Client: The target is a hemerythrin-like domain-containing protein from Micromonosporaceae: MDSNSSEYARFLAYGTQLLEIHVDLRDMLADLREGVIPERDLATHCLAFCAAVTRHHTGEDTGVFPVLAELHPELRDFLAGLVRDHNQIAHLLGGVGKTARLLQQEDDPERVIRLQEQLNAVAAVLETHFIGEEKRLVAVLNALDPSVGLTGLTG

The starting design is a 68-residue minibinder: MTKEERIKKIEELKVILEEIVKEYLDPEIFEALLHISENSIMTVPPEDVEELREVFIEQAKRVVKENA

Where does it sit?

Consultant: Its second and third helices lie against a mostly helical site. Binder helix 2 meets target residues including F78, D85, L92 and H129, while helix 3 runs along the target's A124, E127, I131 and K135 and reaches target R33. Any residue numbered above 68 belongs to the target. All structures and effects on binding here are computed, judged from a model's view of the interface rather than measured.

Client: What does N67Q do? In binder helix 3, N67 only grazes target N120.

Consultant: Predicted affinity is about the same. Q67 finds no lasting partner, and the salt bridge from binder D48 to target K135 disappears at no evident cost. The starting design remains the incumbent, the best so far, on which each variant is built.

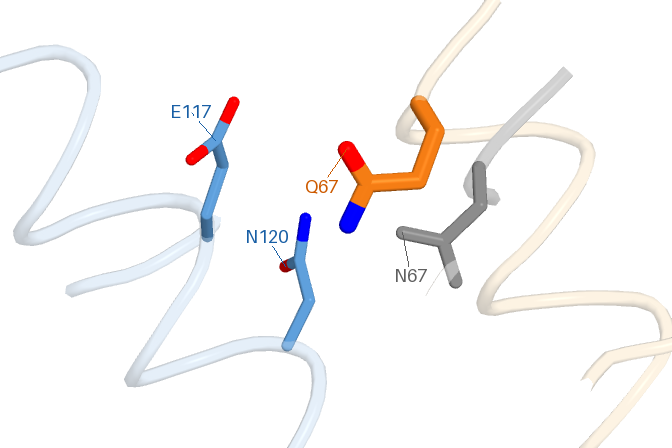
N67Q near target E117 and N120, with the old side chain gray, the new one orange and target residues blue. Only one of the repeated predictions is pictured each time, with dashes for its possible hydrogen bonds; the text goes by what most predictions agree on, which may be fewer bonds.

Client: And N39T in helix 2? N39 rests on target G81 and hydrogen bonds to its backbone and to D85.

Consultant: The mutation is computed to be neutral and is not kept. Threonine retains the bond to D85 and lies against F78, G81 and D85, perhaps making up for the lost backbone bond.

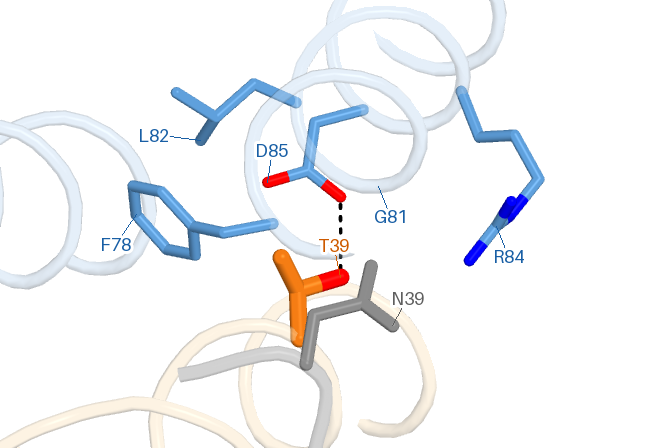
N39T with target F78, G81, L82, R84 and D85.

Client: A32, also in helix 2, lightly brushes target Q88 and V125. What about A32R?

Consultant: It is predicted to weaken binding. Arginine hydrogen bonds to Q88 and H91 and leans on H91 and L92, while binder D48 loses its salt bridge. Fitting a long, charged side chain here may cost more than the new bonds repay.

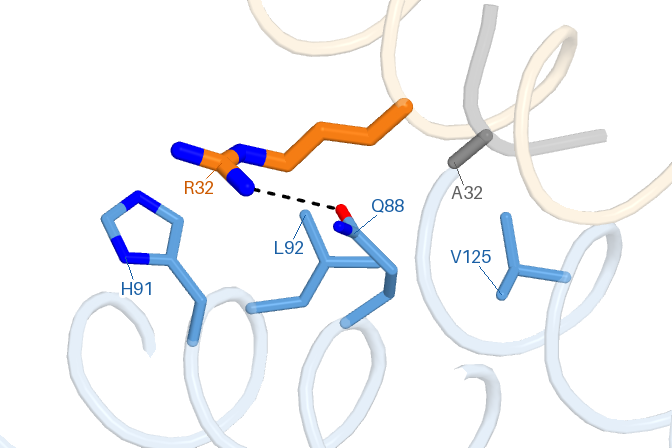
A32R with target Q88, H91, L92 and V125.

Client: What if D48Y replaces that helix 3 aspartate, which touches target K135 and pairs with its charge?

Consultant: Predicted affinity holds level, so the incumbent stays. Tyrosine still lies against K135 without a salt bridge, suggesting that this charge pair is dispensable.

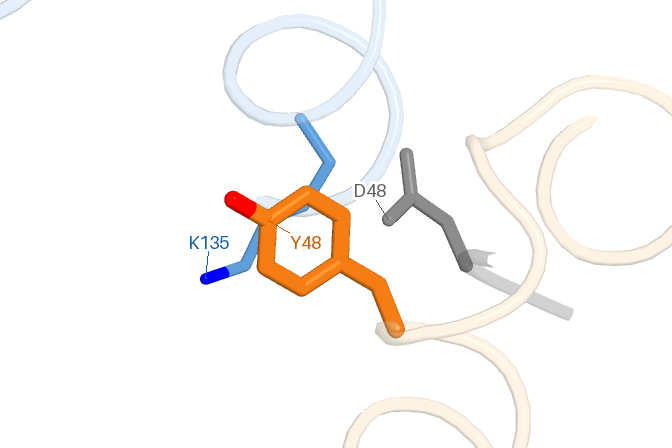
D48Y beside target K135.

Client: V44, in the loop between binder helices 2 and 3, sits against target R136. How does V44A fare?

Consultant: Predicted affinity rises sharply, and this variant becomes the incumbent. Alanine itself has no consistent target contact, and the D48 salt bridge goes. However, binder P45 now meets R136, H35 hydrogen bonds to target Q88, and N67 bonds to the backbone of target E117. A smaller loop residue may let the whole binder settle differently.

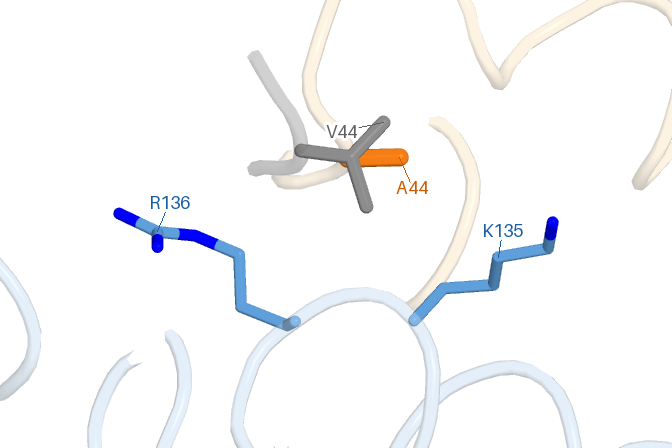
V44A near target K135 and R136.

Client: With A44 in place, what about D26L? This loop aspartate forms a salt bridge with target R114.

Consultant: It is computed to be strongly unfavorable. The variant cannot be placed reliably on the target, so its contacts are unknown. Leucine cannot pair with arginine's charge, and that pairing may anchor the loop.

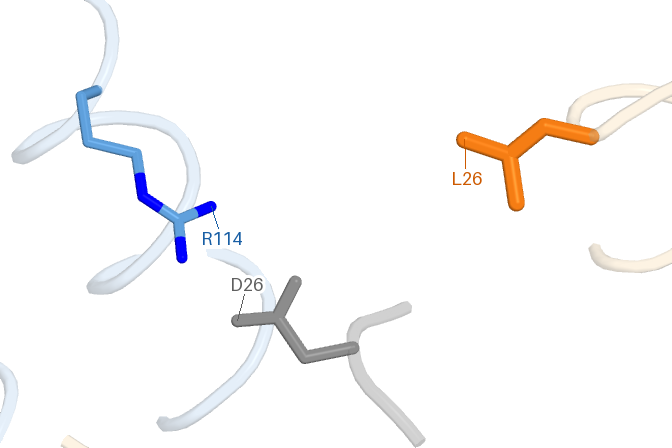
D26L near target R114, with the variant laid onto the earlier design's pose.

Client: Q59 in helix 3 lies against target A124 and E127. What happens with Q59M?

Consultant: Predicted affinity falls steeply. Methionine touches the same residues, but binder L25 leaves target A121, and N67 loses its hold on E117. The local contacts do not explain the drop, though a shift in the binder's seating might.

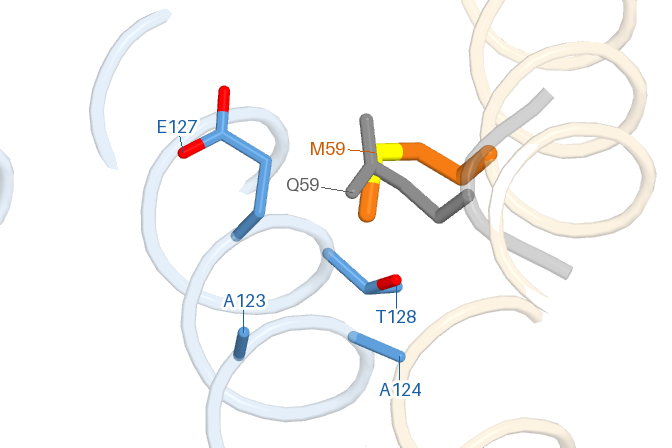
Q59M with target A123, A124, E127 and T128.

Client: And Q59Y, replacing the same glutamine beside A124 and E127?

Consultant: This is expected to reduce affinity greatly as well. Tyrosine keeps both contacts, adds target I131 and hydrogen bonds to the backbone of A123. Despite further gains along helix 3, binder L25, D26 and H35 lose their partners. Both replacements pull L25 off A121, so glutamine's size and polar amide may suit the overall fit.

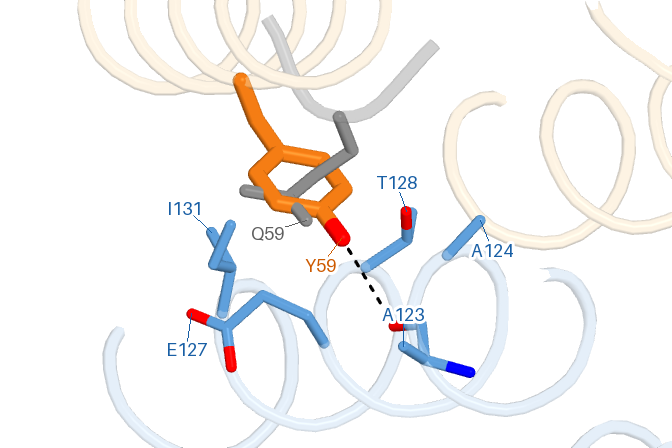
Q59Y with target A123, A124, E127, T128 and I131.

Client: Binder L33 in helix 2 nestles against target V125 and T128. What does L33M do?

Consultant: Binding is predicted to be essentially unchanged, and leucine stays. Methionine touches only V125, while binder Q59 picks up T128. A flexible hydrophobic residue of similar size seems acceptable.

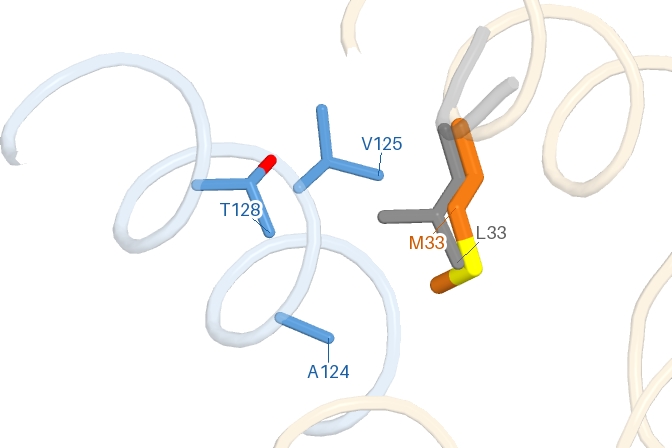
L33M with target A124, V125 and T128.

Client: What about L33W, at that same contact with V125 and T128?

Consultant: It is predicted to diminish binding severely. Tryptophan touches both and hydrogen bonds to T128, but binder L25, H35 and Q59 lose contact with target A121, Q88 and A124, respectively. The bulky ring probably pries apart surfaces that leucine and methionine leave together.

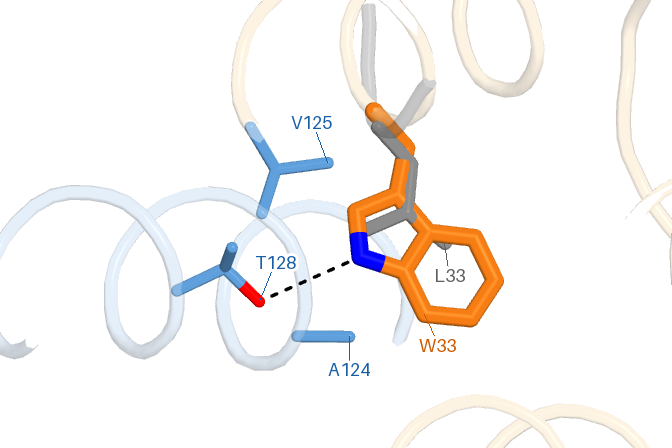
L33W with target A124, V125 and T128.

Client: E51 in helix 3 makes a salt bridge to target K135. How does E51D compare?

Consultant: It is computed to be neutral and is not adopted. The shorter acid still reaches K135, preserving the charge pair.

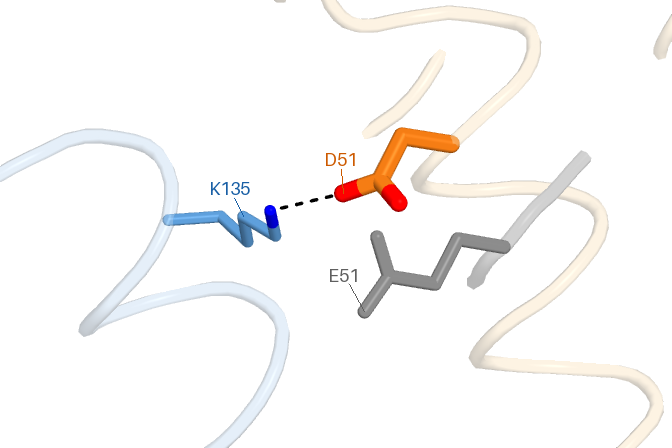
E51D beside target K135.

Client: Its neighbor L52 rests on target I131. What about L52K?

Consultant: Predicted affinity falls. Lysine gives up I131 and only skims G132. Some contacts appear elsewhere, but binder L33 and I36 both lose T128, and H35 loses its bond to Q88. A charged side chain is probably a poor match for this hydrophobic patch.

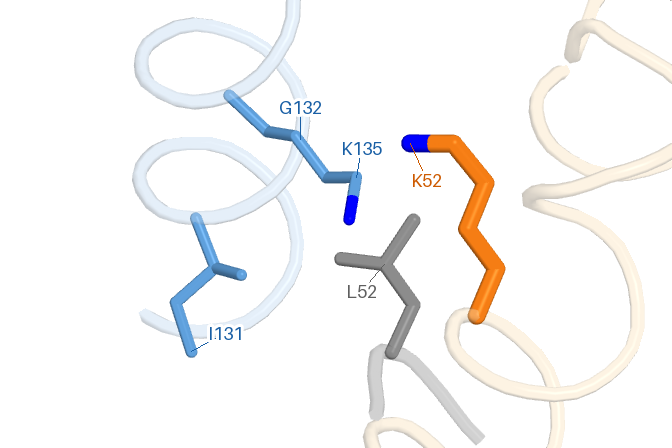
L52K with target I131, G132 and K135.

Client: In the binder's loop, P45 leans on target R136. What does P45Q do?

Consultant: The mutation is predicted to weaken binding greatly. Glutamine hardly reaches R136, and more distant contacts vanish, including the salt bridge from binder D26 to target R114. Proline's rigidity may hold the loop in a shape that positions both helices.

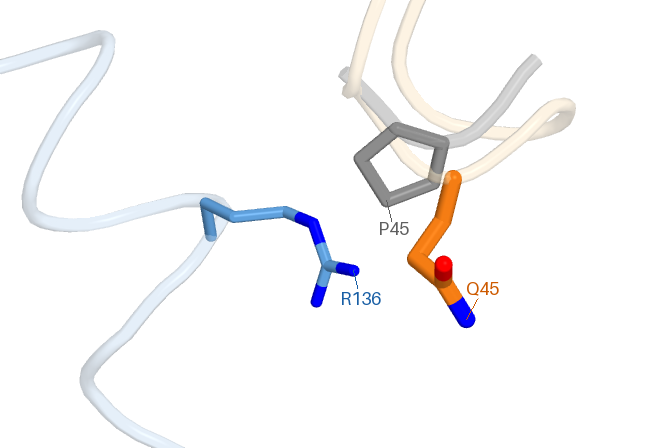
P45Q beside target R136.

Client: H35 in helix 2 hydrogen bonds to target Q88. And H35N?

Consultant: It is expected to enhance affinity, making V44A/H35N the incumbent. Asparagine has no persistent target contact in this variant, so the contacts do not explain the gain. A smaller polar residue may simply be easier to accommodate.

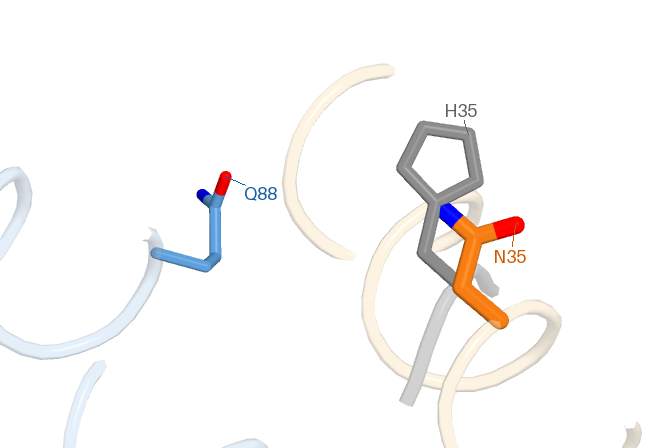
H35N beside target Q88.

Client: How does E51D behave on this incumbent, where E51 still pairs with target K135?

Consultant: Again predicted affinity hardly moves, and glutamate stays. This time aspartate makes only glancing contact with K135, which suggests that the salt bridge contributes little.

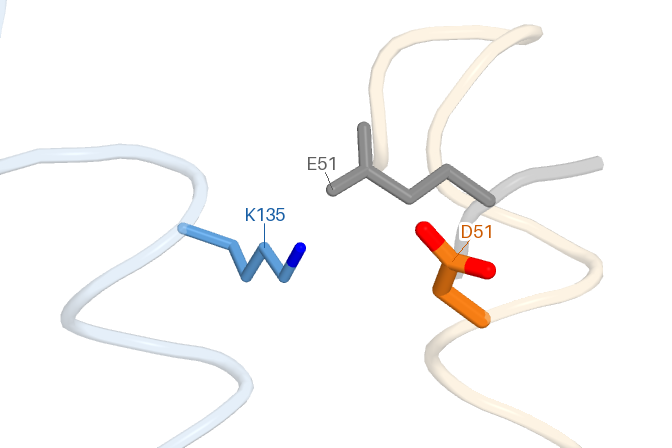
E51D in the V44A/H35N binder, beside target K135.

Client: T43 ends helix 2, touching target D77 and F78 and bonding through its backbone to R136. What about T43D?

Consultant: That is computed to be unfavorable. Aspartate keeps those contacts but brings a negative charge close to D77. Repulsion is the likely cause, although binder A32 also slips off Q88.

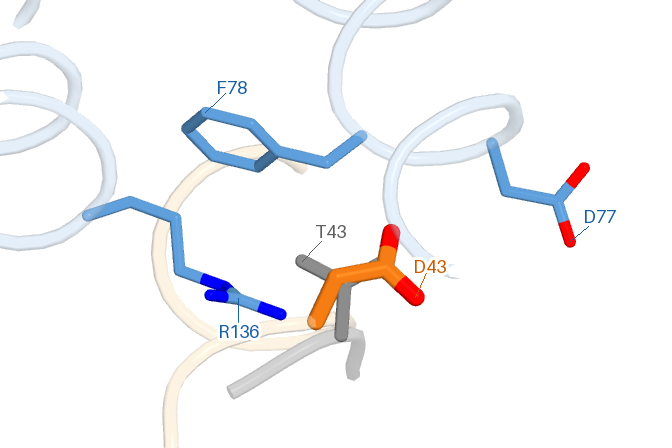
T43D with target D77, F78 and R136.

Client: E66 in helix 3 forms a salt bridge with the target's R33. What does E66V do?

Consultant: Predicted affinity falls a long way. Valine has only faint contact with target R33 and N120. With no other contacts lost, the missing charge pair is the probable explanation.

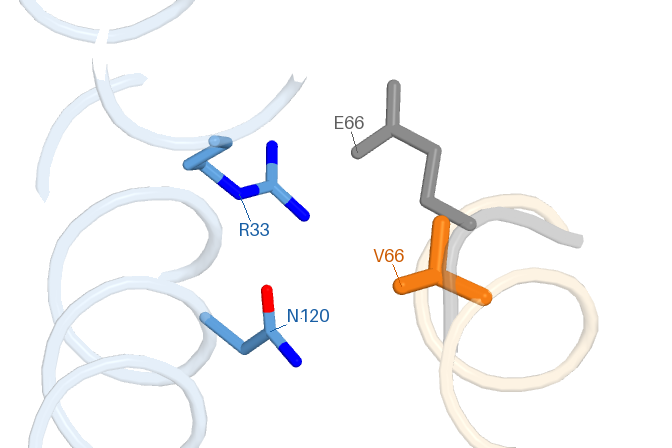
E66V with target R33 and N120.

Client: I36 in helix 2 sits among target D85, V125, T128 and H129. How does I36N fare?

Consultant: It is expected to reduce affinity sharply. Asparagine keeps D85 and hydrogen bonds to the backbone of V125, but loses the close fit against T128 and H129. Binder P45 also leaves R136. A polar bond apparently cannot replace isoleucine's nonpolar bulk here.

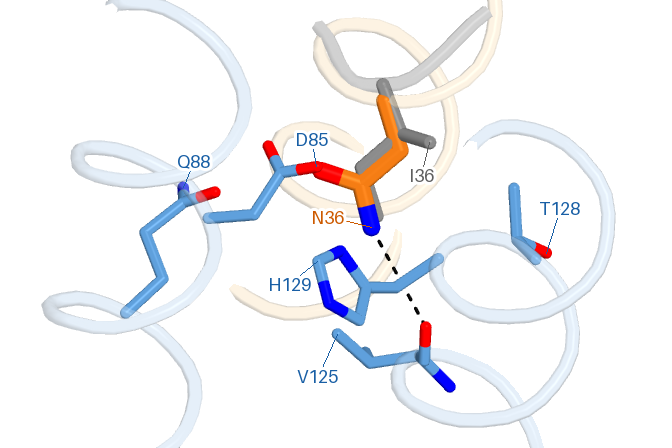
I36N with target D85, Q88, V125, T128 and H129.

Client: F56 in helix 3 contacts target T128. What about F56I?

Consultant: It is predicted to boost binding and joins the incumbent. Isoleucine still meets T128, while binder L33, P45 and V55 lose contact with target T128, R136 and I131, respectively. The smaller side chain may fit more comfortably, but the contacts offer no clear reason.

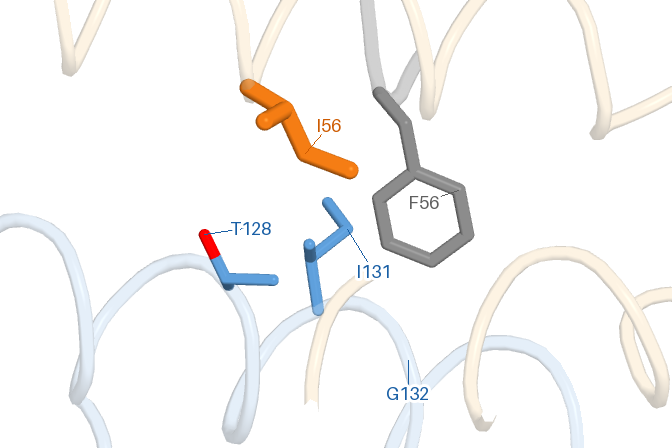
F56I with target T128, I131 and G132.

Client: Which design comes out best overall?

Consultant: V44A/H35N/F56I, with a confidently modelled interface and predicted affinity far above the start: MTKEERIKKIEELKVILEEIVKEYLDPEIFEALLNISENSIMTAPPEDVEELREVIIEQAKRVVKENA

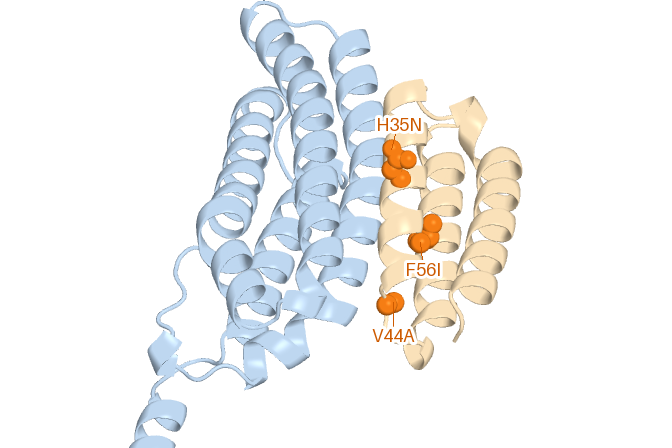
The final complex, with the target pale blue, the binder pale orange and the side chains of V44A/H35N/F56I as orange spheres.

Client: So what does this target want from a binder?

Consultant: The predictions favor a core of medium-sized hydrophobic side chains: binder I36 against target I89, T128 and H129, leucine or methionine at binder position 33 against V125, L52 against I131, and I56 against T128. Around that core, they favor acids at binder positions 26 and 66 to pair with target R114 and R33, glutamine at 59 beside A124 and E127, and uncharged threonine at 43 near D77. They also prefer asparagine over histidine at 35, and a loop with small A44 followed by rigid P45. Either salt bridge to target K135 appears individually expendable.

The things to avoid, by these predictions, are arginine at binder position 32, tryptophan at 33, polar or charged residues at 36 and 52, an acid at 43, and hydrophobic replacements at 26, 59 and 66. Extra hydrogen bonds alone are a poor guide, since several variants gain one locally while losing contacts elsewhere, and their predicted affinity falls.